A phenylalanine on a strand, with a tyrosine beside it and a cluster of aspartates nearby, marks the site on this target, a helix-turn-helix transcriptional regulator from Arthrobacter. The binder is a 123-residue nanobody. All structures and binding outcomes here come from computation, not measurement.

Target sequence: MKEGLMVGTMMAPRDVAELYGVTSQELAQWRRANFGPPYFTLGRNTVRYDSGDIEDWFNDPANGYLHDYPVGR

Starting nanobody: EVQLVESGGGLVQPGGSLRLSCAASGFTLSDYSMSWVRQAPGKGLEWIGRIRPKGRASYNPSLESLVTISRDNSKNTLYLQMNSLRAEDTATYYCAREDPAPPNVSIDSFAYWGQGTTVTVSS

Structure prediction before any mutation:
């Protein structure tokens, strides 16, 4: 668990991957499939994830099997 | 009916500060994620940031040090505080309600927008 990511921030895919035990490639595959946590595209091609959306998505029991981190914080 | 009305725009000197308001009616503001977006003259829409129903605010990294989003649920009103304003911050500022959506959160797909309030930063 990483305390610094509980403040509302816009996370790069790498930050999400590190915190939740997934890969950036998995996140990209999910985005292409219109699946996964909500994301924003900023500027031309910059993908960012709202840390609150990420927390809610990964802690949802329906999505727990997609990562190695415990449900919760 | 859902309405969003921005206010608080005007002329401000470089280095100044300004607080914009977005009065919401027809829905409870805290039930939705709400965004601020701006459009400089002759440019496209630039997403500024959002506040989630639970109250956590998140920002476009390029603007994070300059802006603060807050709300007053008793007045059903969203705020944008802007500091250290520069000429490039001259724009029309809009608030928008985010609908529940598929993973790609696109500002082109926000369902409800205000008509905007204009901020001009000039000496």
């Amino acid at each position: 668990m990483k305390e610094g990511l509980m403040v509302g921030t816009m996370m790069a895919p790498r930050d999400v991957a590190e915190l939740y035990g997934v890969t950036s490639q998995e996140l990209a595959q999910w985005r292409r499939a219109n699946f996964g946590p909500p994301y924003f595209t900023l500027g031309r091609n910059t993908v960012r994830y709202d840390s609150g959306d990420i927390e809610d998505w990964f802690n949802d029991p329906a999505n727990g099997y997609l990562h190695d981190y415990p449900v919760g914080r | 009916e859902v309405q969003l009305v921005e206010s608080g725009g005007g002329l401000v000197q470089p280095g100044g500060s300004l607080r914009l308001s977005c009065a919401a009616s027809g829905f409870t503001l805290s039930d939705y994620s709400m965004s601020w977006v701006r459009q400089a003259p002759g440019k496209g829409l630039e997403w500024i940031g959002r506040i989630r129903p639970k109250g956590r605010a998140s920002y476009n990294p390029s603007l994070e040090s300059l802006v603060t989003i807050s709300r007053d649920n008793s007045k059903n009103t969203l705020y944008l505080q802007m500091n250290s304003l520069r000429a490039e911050d001259t724009a029309t500022y809009y608030c928008a309600r985010e609908d529940p959506a598929p993973p790609n959160v696109s500002i082109d797909s926000f369902a409800y927008w205000g008509q905007g309030t204009t901020v001009t930063v000039s000496s």

Numbering is sequential along each chain, not by an antibody scheme. Residues are the nanobody's unless marked as the target's. Each variant is built on and compared with the baseline, the best design so far.

## Variant 1

Q: Is the predicted effect of p.Arg52Tyr with p.Val105Tyr on affinity positive, negative, or null?

A: Strongly negative. In the baseline, Arg52 in CDR2 forms salt bridges with target Asp53 and Asp56, while Val105 in CDR3 rests against target Tyr39 and Phe40. The variant cannot be placed reliably. Either new ring may be too bulky.

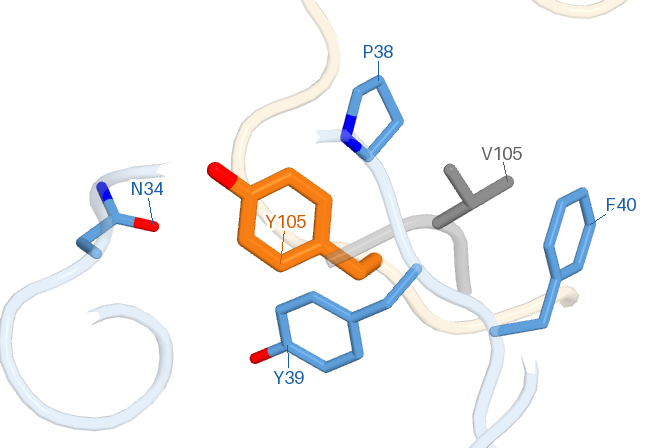
p.Val105Tyr overlaid on the baseline pose near target Tyr39 and Phe40, with the old side chain gray, the new one orange and target residues blue. Throughout, dashed lines are the polar contacts of just the one model drawn; some don't hold up in repeat predictions, and the text doesn't count them.

## Variant 2

Q: Is p.Arg52Tyr with p.Arg56Glu expected to be affinity-enhancing or affinity-reducing?

A: Expected to be sharply reducing. Arg56 lies along target Met6 to Gly8 and pairs with target Glu55. With both arginines replaced, no dependable pose emerges. Making CDR2 more negative plausibly suits this acidic surface poorly.

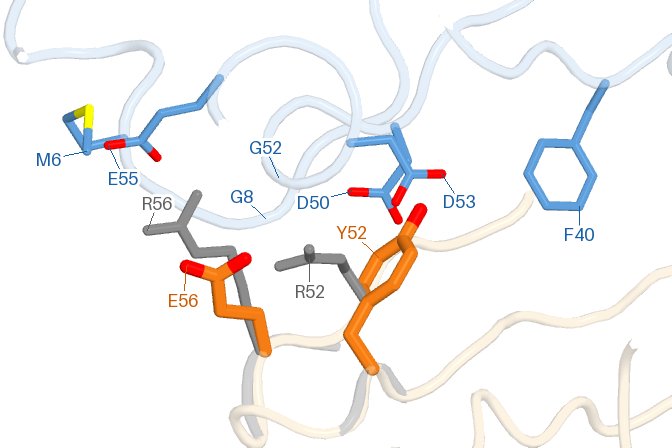
p.Arg52Tyr and p.Arg56Glu overlaid on the baseline pose near target Asp50, Asp53 and Glu55.

## Variant 3

Q: Would you expect p.Arg50Asn with p.Arg52Tyr to destabilise the binder–target complex?

A: Yes, the complex is likely much destabilised. Arg50 touches target Phe40 and forms salt bridges with target Asp50 and Asp53, which neutral asparagine cannot do. The pose is again uncertain. All variants so far share Tyr52, making it a suspect, though it is never tested alone.

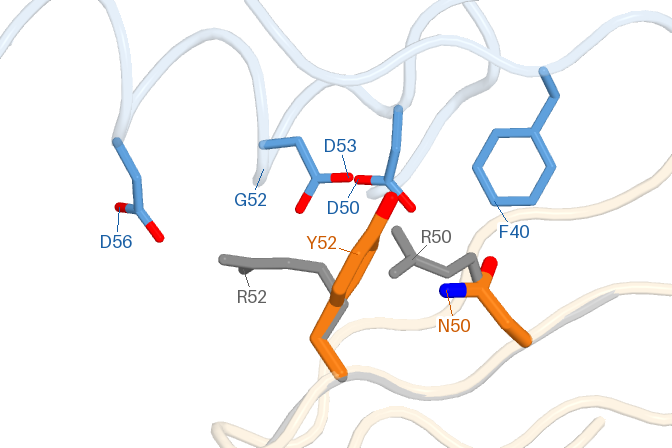
p.Arg50Asn and p.Arg52Tyr overlaid on the baseline pose near target Phe40, Asp50 and Asp53.

## Variant 4

Q: Is the modelled effect of p.Ala101Asn with p.Pro103Ile on affinity positive, negative, or null?

A: Positive, and both changes enter the baseline. Position 101 has no lasting contact before or after. Ile103 keeps proline's contacts with target Asn34 and Tyr39, including the backbone hydrogen bond to the latter, but leaves target Phe35. Ser58 and Tyr59 now reach target Thr9. Removing proline's constraint may let the loop settle better, though neither change is isolated.

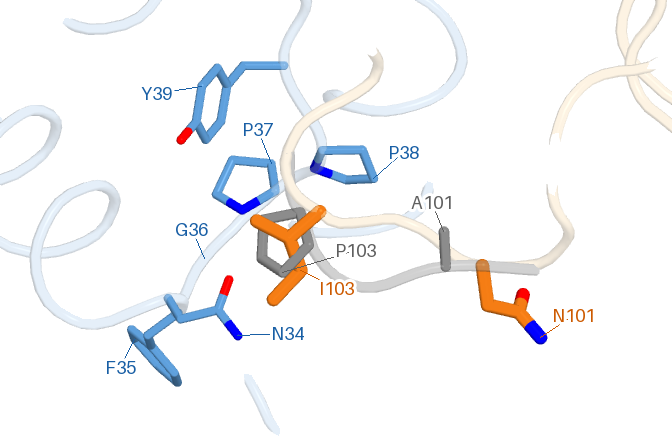
p.Ala101Asn and p.Pro103Ile beside target Asn34 through Tyr39.

## Variant 5

Q: Is p.Ile103Arg with p.Val105Leu expected to enhance or reduce affinity?

A: Expected to reduce it greatly. Arg103 adds hydrogen bonds to the backbone of target Asn34 and Gly36. However, both positions stop packing against target Tyr39, although their backbone bonds to it survive, and contacts with target Thr9 vanish. Covering the tyrosine ring may matter more than adding polar bonds.

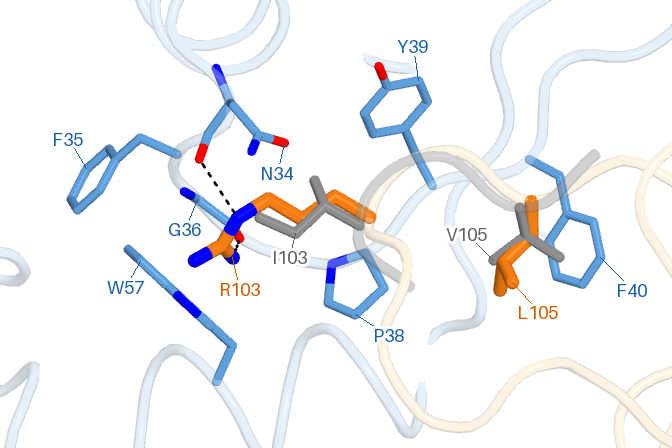
p.Ile103Arg and p.Val105Leu with target Asn34, Gly36, Tyr39 and Phe40.

## Variant 6

Q: Would you expect p.Pro102Ala with p.Val105Ile to destabilise the complex?

A: No, it is likely stabilised, and both changes are carried forward. Position 102 only grazes target Pro38 either way. Ile105 keeps valine's contacts with target Tyr39 and Phe40 and adds target Pro38. The pose shifts, bringing Arg56 against target Met6 to Gly8. Isoleucine's extra carbon may fill this nonpolar patch better, but the gain belongs to the pair.

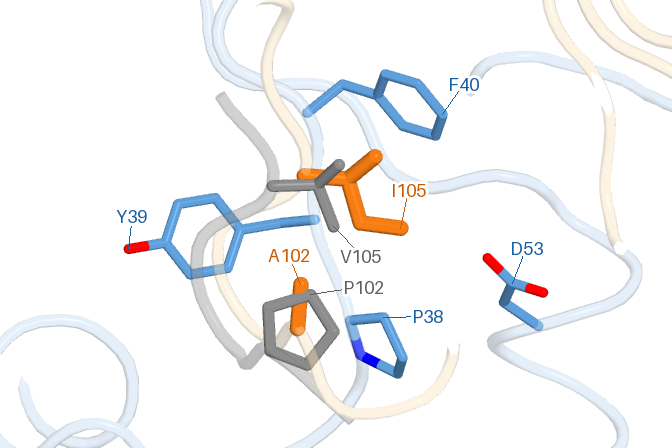
p.Pro102Ala and p.Val105Ile with target Pro38, Tyr39 and Phe40.

## Variant 7

Q: Is the computed effect of p.Ala102Val with p.Ile105Tyr on affinity positive, negative, or null?

A: Strongly negative. Val102 loses a faint contact with target Pro38, Tyr105 keeps all of isoleucine's partners, and Asn104 gains a hydrogen bond to target Tyr39. These contacts do not explain so large a drop.

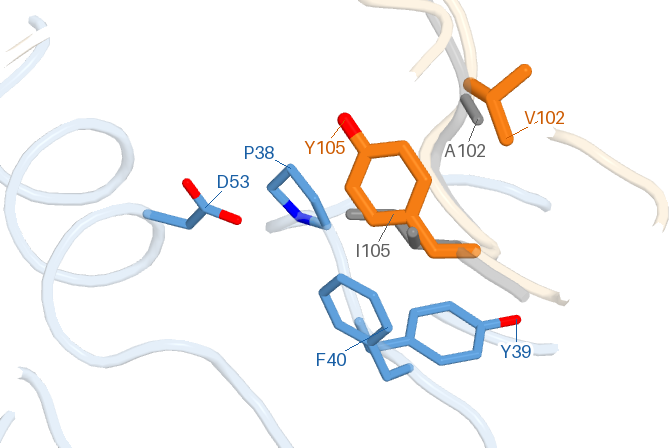
p.Ala102Val and p.Ile105Tyr with target Pro38, Tyr39 and Phe40.

## Variant 8

Q: Is p.Arg52Thr with p.Ile107Val expected to be affinity-enhancing or affinity-reducing?

A: Expected to be enhancing, so both join the baseline. Thr52 gives up the salt bridges to target Asp53 and Asp56, and position 107 has no consistent contact in either form. Meanwhile, Arg56 gains salt bridges to target Asp50 and Asp53. A small residue at 52 may make room for that arginine. Arg52 is evidently dispensable, suggesting that any harm from Tyr52 comes from bulk.

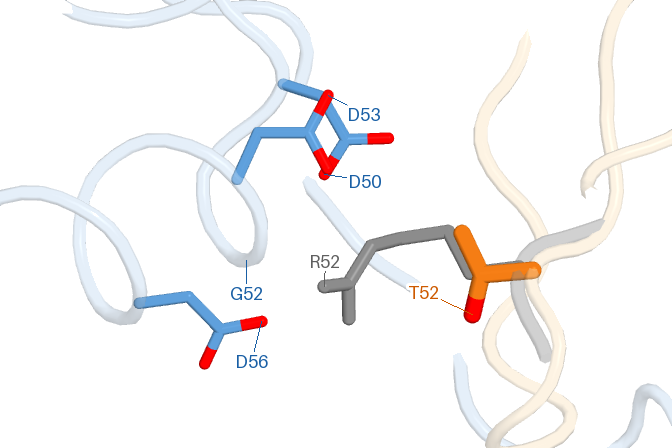
p.Arg52Thr with target Asp50, Asp53 and Asp56.

## Variant 9

Q: Would you expect p.Ala102Val with p.Ser106Thr to destabilise the complex?

A: No, its stability likely stays about the same, and the baseline stands. Before and after, position 102 only brushes target Pro38, and position 106 target Thr41. Valine seems tolerated at 102, which points to Tyr105 as the likelier problem in variant 7.

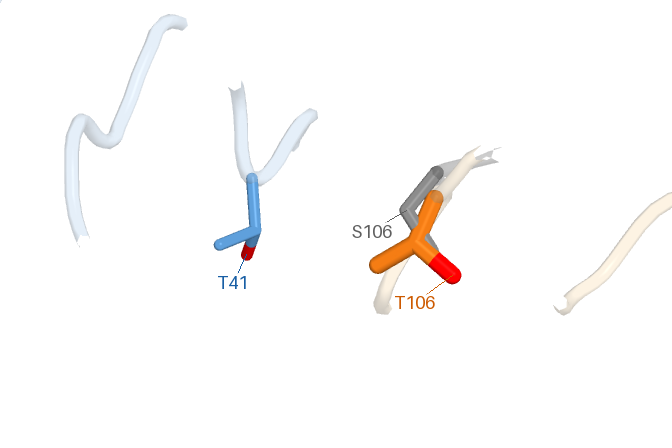
p.Ser106Thr beside target Thr41.

## Variant 10

Q: Is the predicted effect of p.Gly55Trp with p.Ser106Gln on affinity positive, negative, or null?

A: Negative. Gly55 skims the target's N-terminal loop, whereas Trp55 leans on target Leu5 and forms a backbone hydrogen bond with target Met6. Gln106 loses the light contact with target Thr41, and Arg56 leaves target Val7. The added contacts may not repay the loss of glycine's flexibility, or glutamine may be responsible.

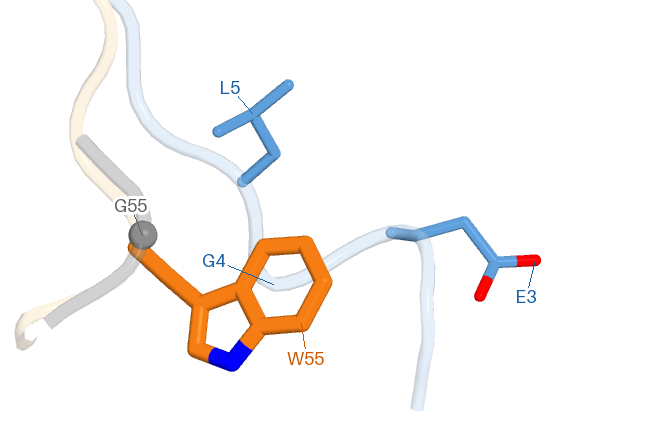
p.Gly55Trp with target Glu3, Gly4 and Leu5.

## Variant 11

Q: Is p.Ile103Leu with p.Ile105Tyr expected to enhance or reduce affinity?

A: Expected to reduce it. Leu103 keeps isoleucine's partners and adds target Pro38. Tyr105 holds its backbone bonds but trades packing against target Tyr39 for target Pro38. Every variant carrying Tyr105 fares worse, suggesting that a compact aliphatic side chain fits better there.

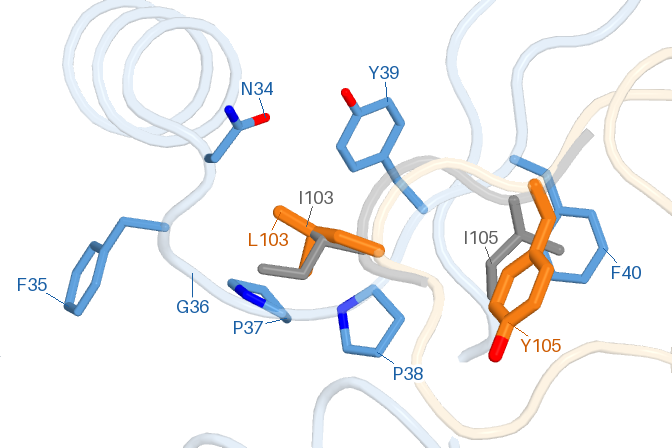
p.Ile103Leu and p.Ile105Tyr beside target Asn34 through Phe40.

## Variant 12

Q: Would you expect p.Lys54Arg with p.Ile103Ala to destabilise the complex?

A: Yes, it is likely destabilised severely. Arg54 preserves lysine's salt bridge to target Asp56. Ala103 retains its backbone bond but no longer nestles against target Asn34, Phe35 and Tyr39. That lost packing is the more plausible cause.

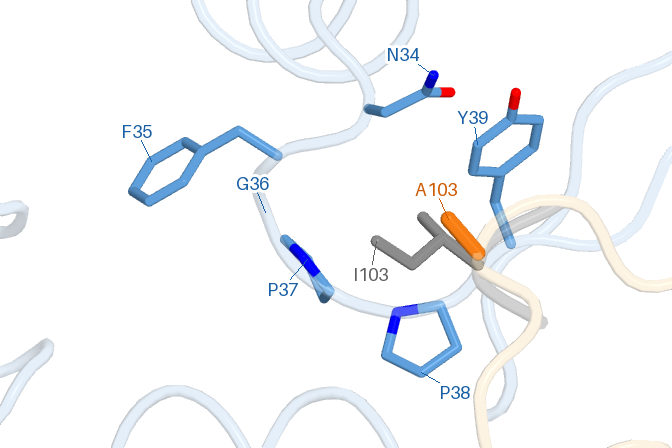
p.Ile103Ala with target Asn34, Phe35 and Tyr39.

## Variant 13

Q: Is the modelled effect of p.Arg50Gly with p.Gly55Ser on affinity positive, negative, or null?

A: Strongly negative, with no trustworthy pose. Glycine cannot replace Arg50 against target Phe40, Asp50 and Asp53, whereas Gly55 has only glancing contacts to lose. Arg50 looks like an anchor, although Ser55 may also contribute to the drop.

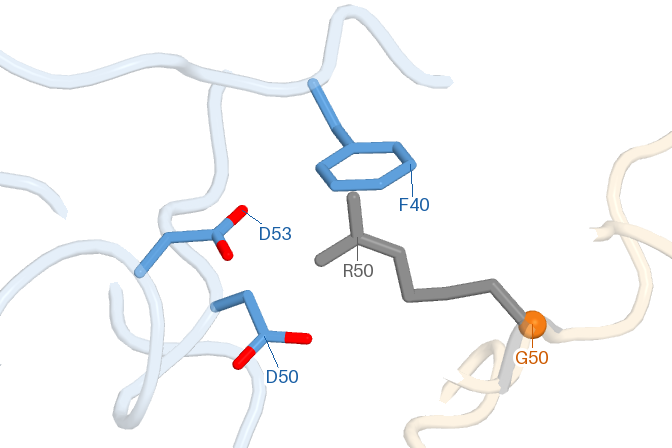
p.Arg50Gly overlaid on the baseline pose near target Phe40, Asp50 and Asp53.

## Variant 14

Q: Is p.Ile51Val with p.Ser106Asp expected to be affinity-enhancing or affinity-reducing?

A: Expected to be reducing. Val51 gains a contact with target Leu5 that isoleucine lacks. Asp106 loses serine's slight contact with target Thr41, and Ile105 loses its backbone bond to the same residue. The pairing of CDR3 with the target strand may be fraying.

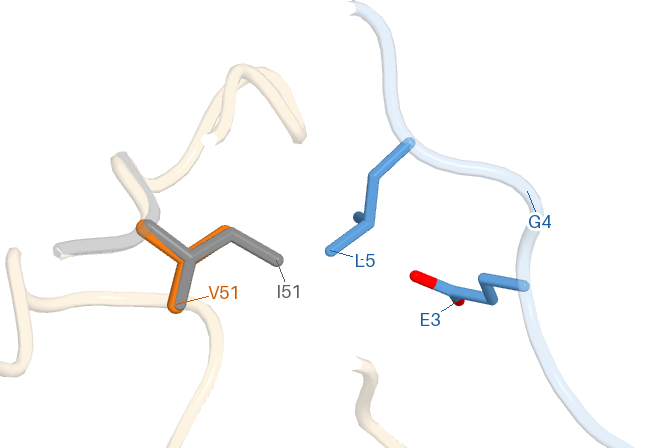
p.Ile51Val with target Glu3, Gly4 and Leu5.

## Variant 15

Q: Would you expect p.Arg56Tyr with p.Ile105Thr to destabilise the complex?

A: Yes, it is likely destabilised. Tyr56 touches only target Met6, forfeiting the salt bridges to target Asp50 and Asp53. The smaller, polar Thr105 keeps its backbone bonds and its contact with target Phe40 but no longer covers target Tyr39. Either loss could account for the result.

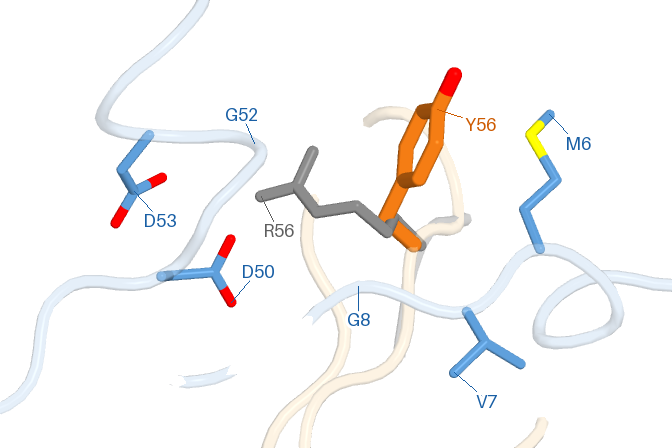
p.Arg56Tyr with target Met6, Asp50 and Asp53.

## Variant 16

Q: Is the computed effect of p.Gly55Ser with p.Glu98Tyr on affinity positive, negative, or null?

A: Strongly negative. Both positions stay marginal, 55 near target Met6 and 98 near target Phe40. Elsewhere, packing is lost between Ser58 and target Met10, and between Ile105 and target Tyr39. The damage may be indirect, through altered loop shape.

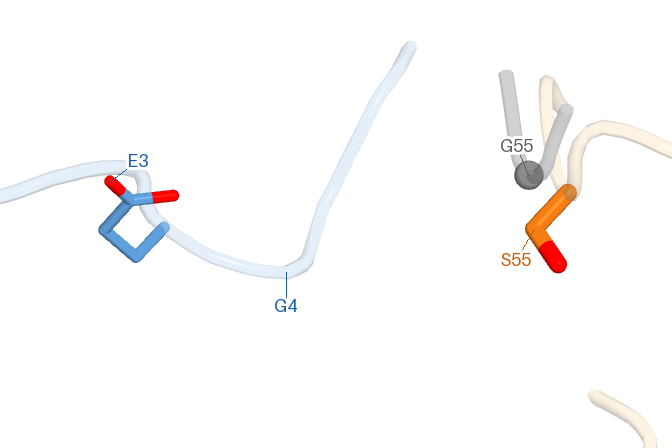
p.Gly55Ser with target Glu3 and Gly4.

## Variant 17

Q: Is p.Ala102Gly with p.Ser106Met expected to enhance or reduce affinity?

A: Expected to reduce it greatly. Gly102 still grazes target Pro38, while Met106 loses a faint contact with target Thr41. The contacts leave the drop unexplained, though glycine might loosen CDR3.

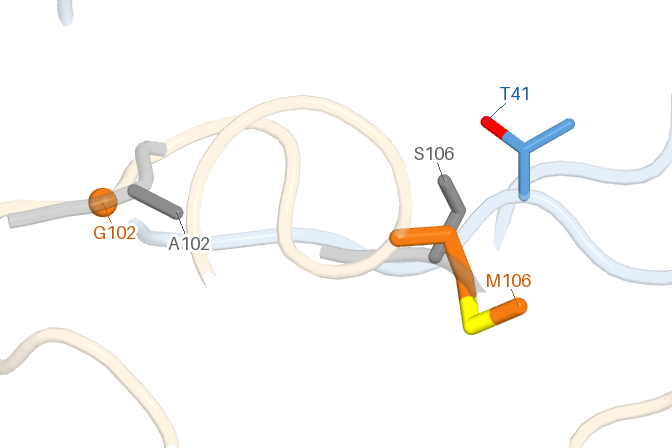
p.Ala102Gly and p.Ser106Met with target Thr41.

## The resulting design

Variant 8 is the overall best, predicted to bind far better than the start. It carries p.Arg52Thr, p.Ala101Asn, p.Pro102Ala, p.Pro103Ile, p.Val105Ile and p.Ile107Val.

Final sequence: EVQLVESGGGLVQPGGSLRLSCAASGFTLSDYSMSWVRQAPGKGLEWIGRITPKGRASYNPSLESLVTISRDNSKNTLYLQMNSLRAEDTATYYCAREDPNAINISVDSFAYWGQGTTVTVSS

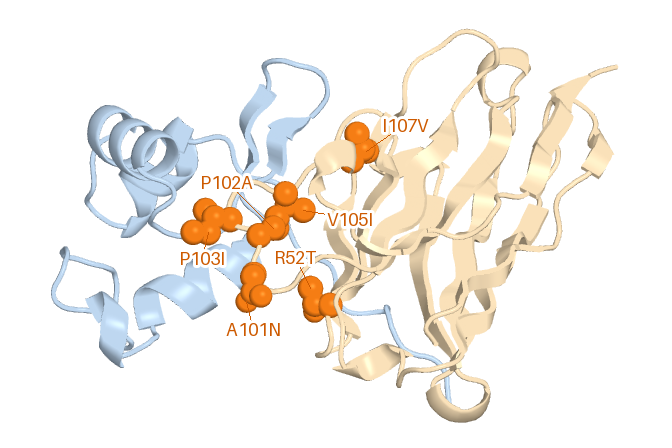
The final complex, with the target pale blue, the binder pale orange and side chains that differ from the start as orange spheres.

## What this target wants

The predictions favor a CDR3 whose backbone pairs with target Tyr39 and Thr41, with medium-sized nonpolar side chains on top. Ile103 covers target Asn34, Phe35 and Tyr39, and Ile105 covers target Tyr39 and Phe40. Framework Trp47 and Pro61, never varied, add packing around target Met10.

In CDR2, they favor well-placed positive charge: Arg50 and Arg56 for target Asp50 and Asp53, Lys54 for target Asp56, and a small residue such as threonine at 52.

Because all changes come in pairs, the cautions are inferences. The predictions argue against removing Arg50 or Arg56, placing tyrosine at 52 or 105, putting alanine or arginine at 103, or replacing Gly55. They also disfavor leucine or threonine at 105, and long or acidic side chains at 106.